A protein surface that mixes greasy side chains with charged ones sets a binder two tasks at once: it must shield the former from water without leaving the latter buried and unpaired. The site considered here, on an actinomycete two-component transcriptional regulator of the LuxR family, is such a mixture, with leucines and methionines lying among arginines and aspartates.

The target sequence: MSLRVLICDERTLVSDGLRTLLEGETDVQVIGGTGSGAEAIVLAREGRPDVLLTGLRLQDMSGGEFLRRLREGGAELCPPVVVYALGEITDSMVDLVRAGANGVLAEDASKAELLIAVRAVASGHAMLGPPVARRMLDWLRSSDDPVGVPYPAVANNLTGREREILLLTARGLSADEIAGRLFISVATVRTHLYRLRCKLQLKDRAQLVTFAYQTGLARSVDSRFGCPPAGGLPAPSGGV

The starting design, a 68-residue minibinder: MSEEIRERLEEAFEKSLRHFLIVKIEMHVDILEDPDLSDKEKEEELTELYDIADEVADELLERYEKEQ

A model of the two together, with the target as the first chain:
Amino acid sequence: MSLRVLICDERTLVSDGLRTLLEGETDVQVIGGTGSGAEAIVLAREGRPDVLLTGLRLQDMSGGEFLRRLREGGAELCPPVVVYALGEITDSMVDLVRAGANGVLAEDASKAELLIAVRAVASGHAMLGPPVARRMLDWLRSSDDPVGVPYPAVANNLTGREREILLLTARGLSADEIAGRLFISVATVRTHLYRLRCKLQLKDRAQLVTFAYQTGLARSVDSRFGCPPAGGLPAPSGGV
Amino acid sequence: MSEEIRERLEEAFEKSLRHFLIVKIEMHVDILEDPDLSDKEKEEELTELYDIADEVADELLERYEKEQ
Repeated sequence: MSLRVLICDERTLVSDGLRTLLEGETDVQVIGGTGSGAEAIVLAREGRPDVLLTGLRLQDMSGGEFLRRLREGGAELCPPVVVYALGEITDSMVDLVRAGANGVLAEDASKAELLIAVRAVASGHAMLGPPVARRMLDWLRSSDDPVGVPYPAVANNLTGREREILLLTARGLSADEIAGRLFISVATVRTHLYRLRCKLQLKDRAQLVTFAYQTGLARSVDSRFGCPPAGGLPAPSGGV
Repeated sequence: MSEEIRERLEEAFEKSLRHFLIVKIEMHVDILEDPDLSDKEKEEELTELYDIADEVADELLERYEKEQ
């Protein structure tokens, strides 16, 4: 079964070249191409591609705006997206991932990297080309808060010890395990947990774990390189 | 090999979400730039990395839900 790819780029020579490159593979079929983001959204909904391959700019909108509009009506109806970006990938890379890109490649990506990205995102995984991945590493290493926790006032009211206990709780450690890890009594851990719940106005341990994930203090990588709005957190509904 | 990946990701997660992402992305780059891997082997190893990362995240969620 062939992977069905839709190509979107304002540069006709680029889209024609990508079509030729991709159609050299027996497992890939290009089902269409356009330079218009508005047209691409229609084509994606009608054609149901397995992968959408897009440049950073379209004739009528930015790549970020295109991703946002494509996801309107339900992220689950949106095909996986690979963005091939120019060599000016900087802080905007985070915005593309936040907007829903499943793969991001620099303009110097090889044929092999492009094919790996198309196949990986079609299989439900993510792919960053090495130059893009390195910029994300630089960003993560240089930031105290790489996932952009939006409520510093609440998190900043926590003592260092309270942060440690919150994070260990989010990782699934019991009060006994936390006590052993931090070399304090179980009673002291429970006191800190109680104070955390009071300070954060939360009722129980499940809400503490949900808070840690929603704030990015304990975020998993479910969304593959960025959280959708409010999304990406595993189900917290087991509370009590 | 998959046990090594799991152990590294679990250890990183115990430190922080930032460390988990850093380790995962470092492994991602190492796979793509390995000169001894064919393109097919790179694809297979990336798939394994991402599957294990998902399993680690799921197991951590299951663990803390049981300690309510």

All structures and changes in binding described here come from computation, and none is confirmed by measurement.

At the start, the binder's second helix lays Leu21, Ile22 and Ile25 against a nonpolar patch that includes target Leu137 and Leu140. Binder His28 and Leu32 rest on target Met127, while binder Glu26 and Glu33 form salt bridges with target Arg141 and Arg134. The third helix runs past target Arg119 and His125. Each variant is compared with the working design, the best one so far.

## Glu26 and Leu32

What happens when E26Y/L32V alters two sites in the binder's second helix?

Prediction: The variant binds far more weakly in the model, and no reliable pose emerges. Glu26 pairs with target Arg141 and touches Leu137, while Leu32 covers target Met127 and Pro130. Tyrosine gives up the charge and valine shortens the reach. Either could be costly, and the pair cannot tell us which.

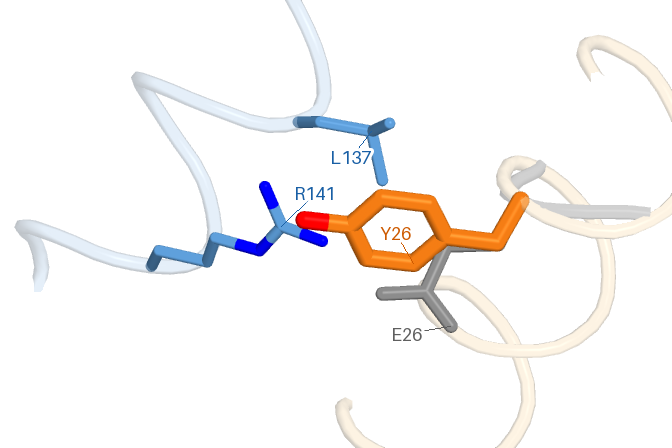
E26Y beside target Leu137 and Arg141, with the old side chain gray, the new one orange and target residues blue. Dashes in these pictures mark polar contacts in a single prediction; only those that persist from model to model count as bonds in the text.

## Methionine at 32

How does L32M fare alone?

Prediction: It underperforms in silico. In a shifted pose, methionine keeps target Pro130 but trades Met127 for Ile116, and binder Ile25 loses target Met136. A flexible, unbranched chain may fill this spot less snugly than leucine.

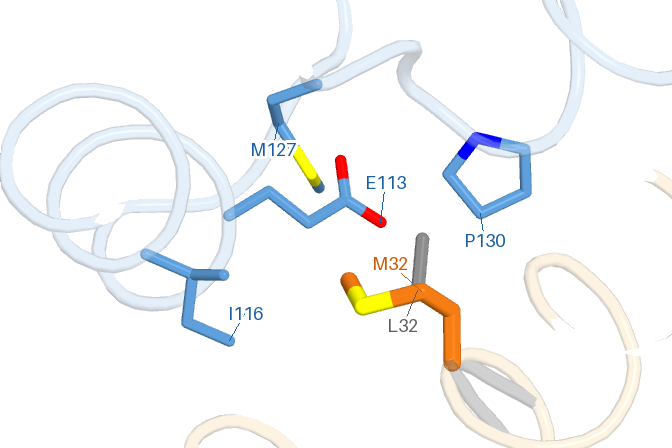
L32M with target Ile116, Met127 and Pro130.

## Ser16

What does S16W do in the loop between the binder's first two helices?

Prediction: It comes out far behind, with no trustworthy placement on the target. Ser16 has no stable target contact to lose, so the explanation may lie within the binder, where a bulky indole could disturb a tight turn.

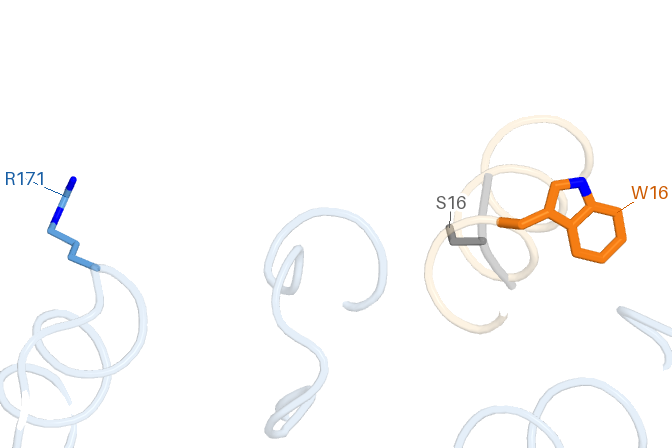
S16W and target Arg171.

## Glu67

Does E67D, near the end of the third helix, matter?

Prediction: The designs come out about level. Neither acid holds a contact with the target. The pose shifts and binder Arg18 gains a hydrogen bond to the backbone of target Leu140, without evident benefit.

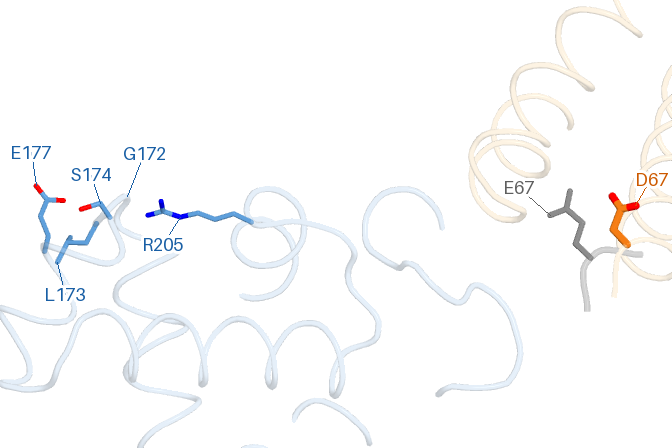
E67D with target Ser174, Glu177 and Arg205.

## Methionine at 68

What follows from Q68M at the binder's C-terminus?

Prediction: Binding is expected to stay much the same. Glutamine has no steady partner, and methionine only grazes target Ala170 and Arg171, probably burying little surface. Elsewhere, binder Arg18 gains the Leu140 bond and Ile25 loses target Met136.

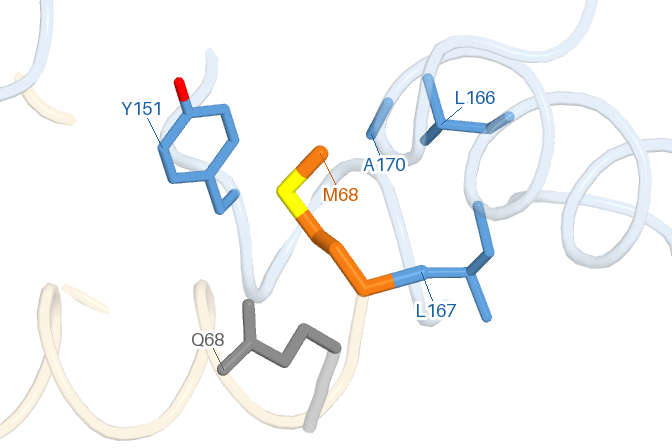
Q68M with target Leu166, Leu167 and Ala170.

## Isoleucine at 32

Can the target tell isomers apart, as in L32I?

Prediction: Yes, the variant is predicted to bind more weakly. Isoleucine touches the same target residues as leucine, Met127 and Pro130, and the shifted pose even brings binder Tyr64 onto target Arg163. The contacts alone do not explain the loss. Since methionine also trails, leucine's particular shape seems to matter, and isoleucine's branch close to the backbone suits a helix less well.

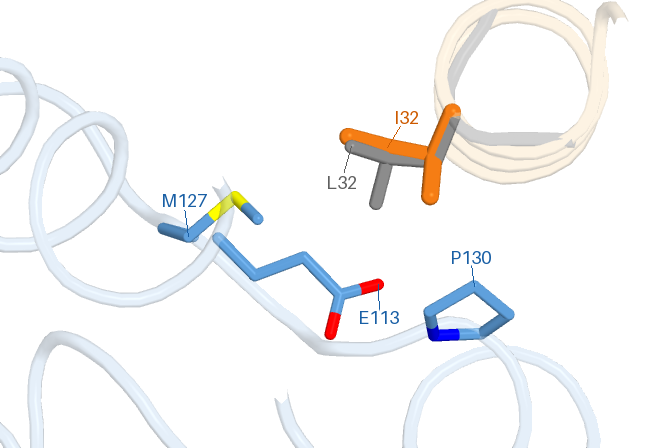
L32I with target Met127 and Pro130.

## Lys15

What if K15Q removes a positive charge from the first helix?

Prediction: The variant performs about equally in silico. Neither lysine nor glutamine engages the target, and both are comfortable in water, so this charge appears dispensable.

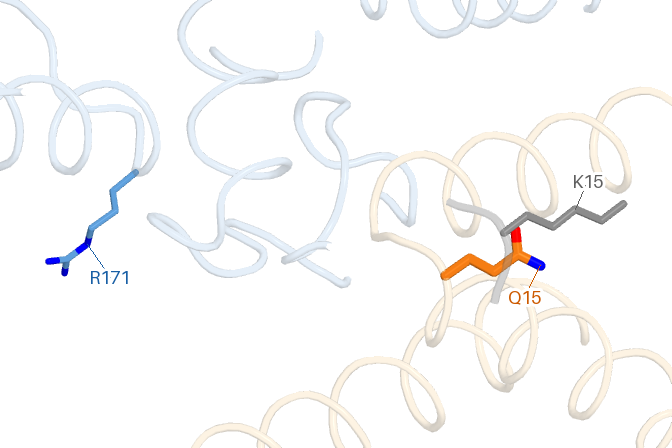
K15Q and target Arg171.

## Asp51

How does D51P, in the middle of the third helix, compare?

Prediction: It comes out behind. Aspartate hydrogen-bonds to target His125, whereas proline merely rests against it. Proline also lacks the backbone NH that a helix uses, so distortion may add to the cost. Binder Arg18 gains the Leu140 bond here too, which does not rescue the variant.

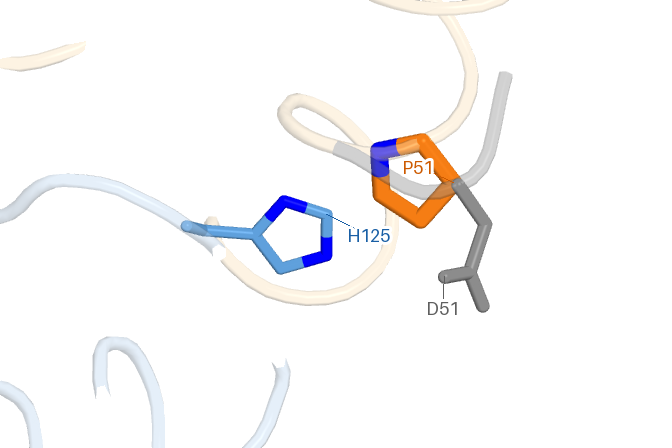
D51P beside target His125.

## Glu14

What is the effect of E14W in the first helix?

Prediction: The variant underperforms in silico, and its position on the target is uncertain. Glu14 has no lasting target partner, so no broken contact accounts for this. A large ring replacing a soluble acid may crowd its surroundings.

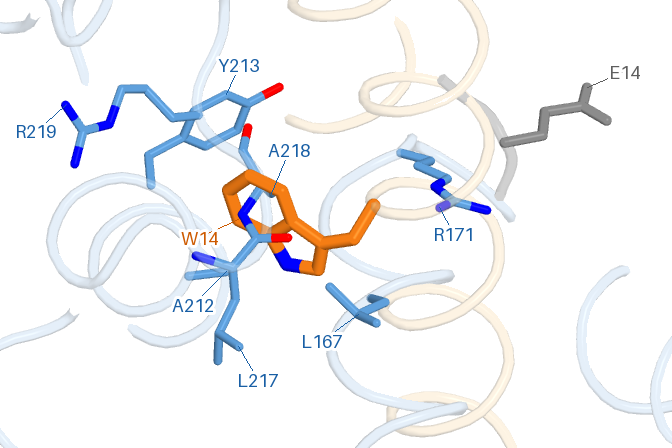
E14W with target Arg171, Tyr213 and Arg219.

## Isoleucine at 17

What about L17I, at the start of the second helix?

Prediction: Modelled binding is essentially unchanged. Leucine just brushes target Val147 and Gly216, and isoleucine keeps no steady contact. The swap that is costly at position 32 passes here, plausibly because there is so little packing to spoil.

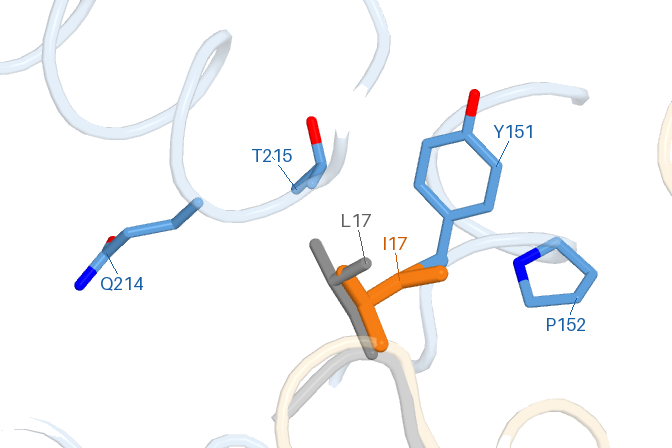
L17I with target Tyr151, Gln214 and Thr215.

## Lys42 and Tyr50

Where does K42A/Y50I, a double mutation in the third helix, land?

Prediction: It lands far behind, without a dependable pose. Lys42 only skims target Ile116, while Tyr50 lies on target His125 and Ala126. It is tempting to blame the lost ring, but two residues change together and neither effect is isolated.

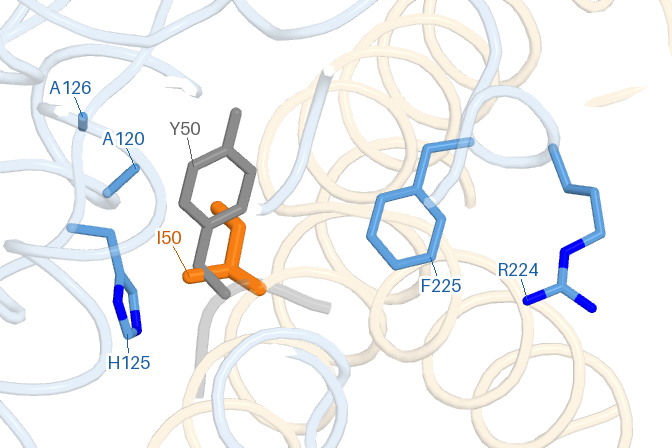
Y50I, one of the two mutations, with target His125 and Ala126.

## Arg18

How does the second helix take R18Y?

Prediction: The variant is predicted to bind more weakly. Arginine hydrogen-bonds to the backbone of target Ser143 and Asp144 and lies against Asp144. Tyrosine instead packs on target Leu140 and bonds to its backbone. A neutral ring is probably a poorer match than a positive, flexible side chain for carbonyl oxygens beside an acid.

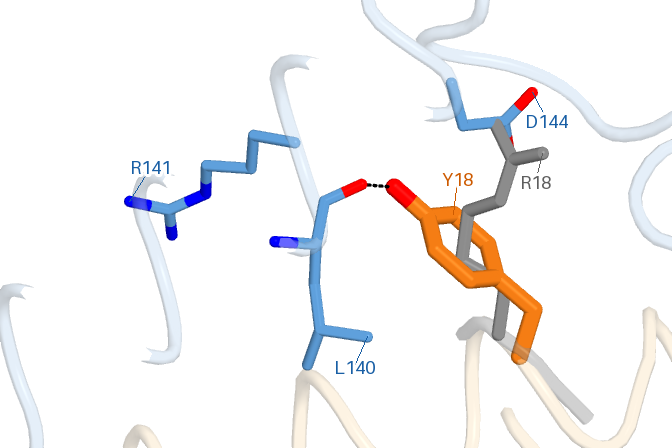
R18Y with target Leu140, Arg141 and Asp144.

## Glu33 and Tyr50

What comes of E33Y/Y50F, which touches both the second and third helices?

Prediction: It underperforms badly in silico, and no convincing complex forms. Glu33 rests on target Pro130 and pairs with Arg134, a salt bridge tyrosine cannot make. Position 50, beside target His125 and Ala126, loses only a hydroxyl. The lost charge is the likelier cause, though it is not tested alone.

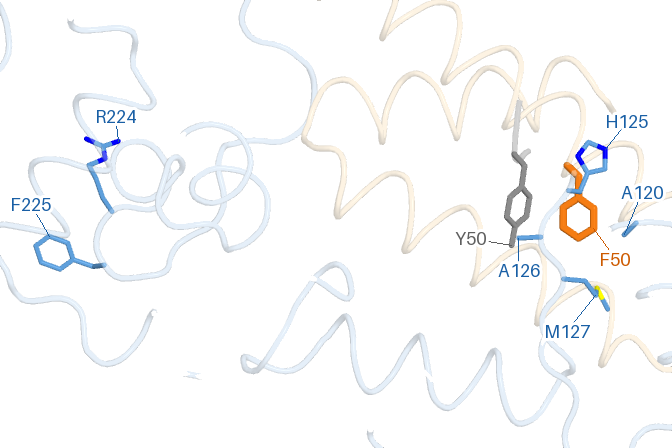
Y50F, one of the two mutations, with target His125, Ala126 and Met127.

## Glutamate at 68

Does a charge at the terminus, Q68E, make a difference?

Prediction: The result is roughly a tie. Glutamate, like glutamine, finds no steady partner, although binder Arg18 again reaches target Leu140. With methionine also neutral in effect, this position appears permissive.

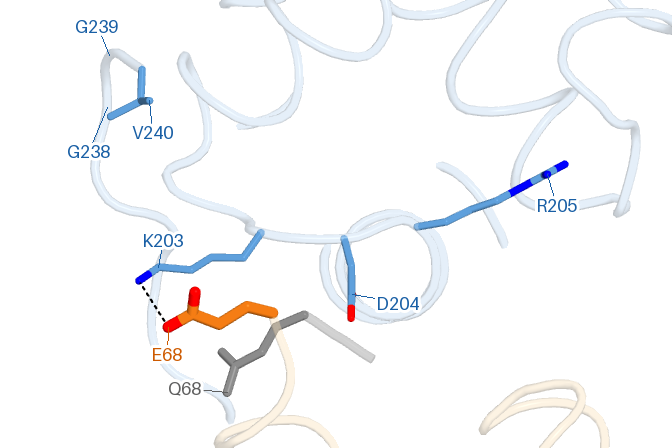
Q68E with target Lys203, Asp204 and Arg205.

## Tyr64

What does Y64H do late in the third helix?

Prediction: It is predicted to bind more tightly, and it becomes the working design. Neither ring has a steady target contact. The pose shifts and binder Arg18 bonds to target Leu140, but that bond also appears in variants that tie or trail. The contacts leave this gain unexplained.

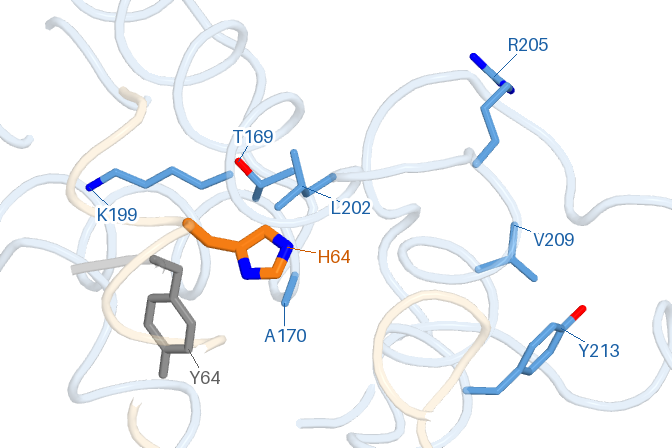
Y64H with target Thr169, Arg205 and Tyr213.

## Alanine at 17

With His64 in place, what does L17A change?

Prediction: The two designs are about even, and leucine stays. In the current pose neither leucine nor alanine holds on to the target, so trimming the side chain presumably uncovers little.

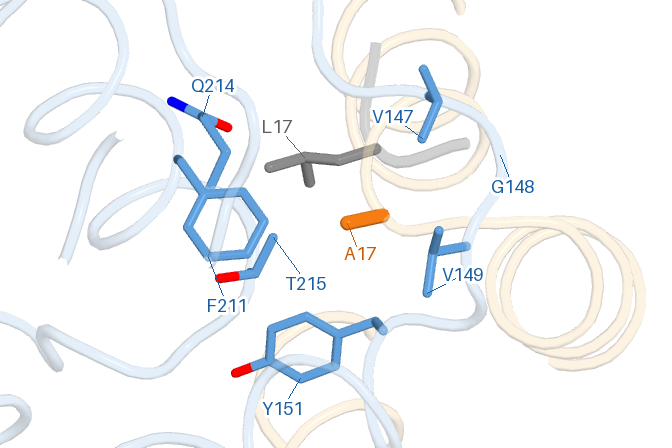
L17A with target Val147, Tyr151 and Phe211.

## Glycine at 50

What happens when Y50G removes a side chain altogether?

Prediction: It comes out ahead, and Gly50 joins His64 in the working design. Tyrosine's packing on target His125 and Ala126 dwindles to a faint touch on His125. The binder shifts, and its Arg18 gains a salt bridge with target Asp145. Glycine usually destabilizes a helix, so the gain may come from room to settle differently. Isoleucine and phenylalanine would both keep bulk here, though their partner mutations prevent a clean comparison.

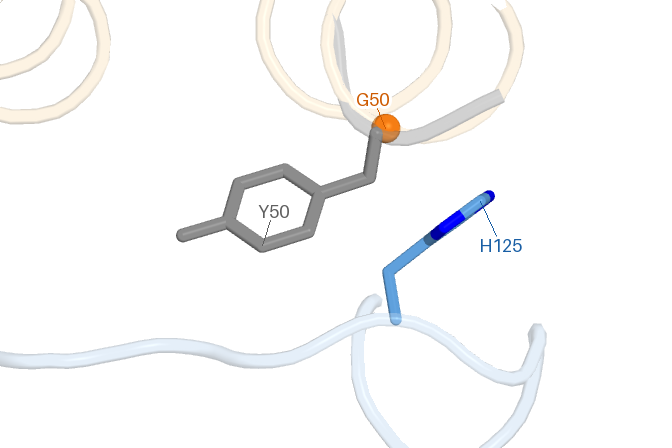
Y50G beside target His125.

## Lys24 and Glu43

How does K24R/E43Y, spanning the second and third helices, fare?

Prediction: It outperforms the working design in silico, and both mutations are kept. Lys24 has no steady contact, whereas arginine, with its longer reach, packs on target Leu217 and hydrogen-bonds to its backbone. Glu43 by now forms a salt bridge with target Arg119. Tyrosine gives that up but still lies against Arg119 and adds Ala120.

The pose also shifts. Binder Phe13 meets target Phe225, binder Leu17 meets target Leu208, and binder Arg18 exchanges target Asp145 for Asp204. Broader nonpolar burial may explain the gain, but neither mutation can take the credit alone.

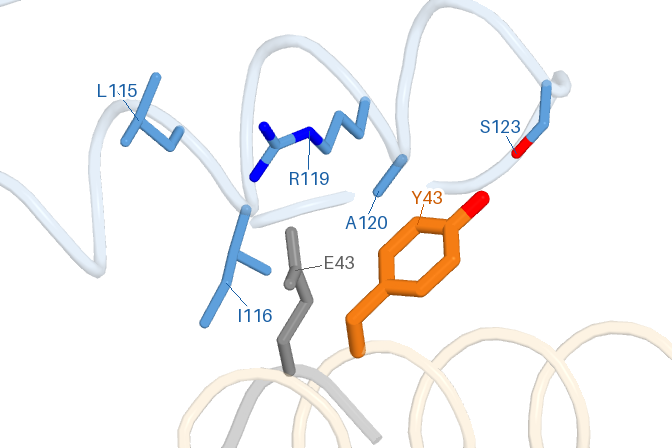
E43Y, one of the two mutations, with target Arg119, Ala120 and Ser123.

## What the target asks of a binder

The best design overall carries K24R/E43Y/Y50G/Y64H. It is predicted to bind far more tightly than the starting design, with a confidently modelled interface.

Its sequence: MSEEIRERLEEAFEKSLRHFLIVRIEMHVDILEDPDLSDKEKYEELTELGDIADEVADELLERHEKEQ

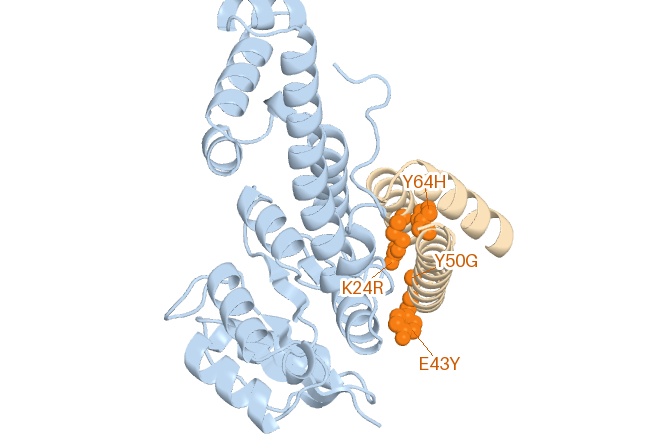
The final complex, with the target pale blue, the binder pale orange and the side chains that differ from the start as orange spheres.

The predictions favor a nonpolar face on the second helix. Binder Leu21, Ile22 and Ile25 together cover target Leu137, Leu140 and Phe211, while Phe13, Leu17 and Leu61 gather on target Phe225. That role rests on modelled contacts, and Leu17 tolerates substitution in earlier poses. At position 32, against target Met127 and Pro130, leucine is preferred to methionine or isoleucine.

Around this face, the models favor matched polar groups. Binder Arg18 pairs with target Asp204, and Glu26 and Glu33 pair with target Arg141 and Arg134. Binder His28 and Arg24 hydrogen-bond to the target backbone at Leu128 and Leu217. On the third helix, Asp51 bonds to target His125 and joins Asp54 at target Arg219. The predictions also favor glycine at 50, histidine at 64, and tyrosine at 43 in company with Arg24, while positions 15, 67 and 68 accept the changes tried.

They disfavor tryptophan at 14 or 16, tyrosine at 18 and proline at 51. Replacing Glu26 or Glu33 with tyrosine also looks risky, though the evidence for each comes only from a double mutation.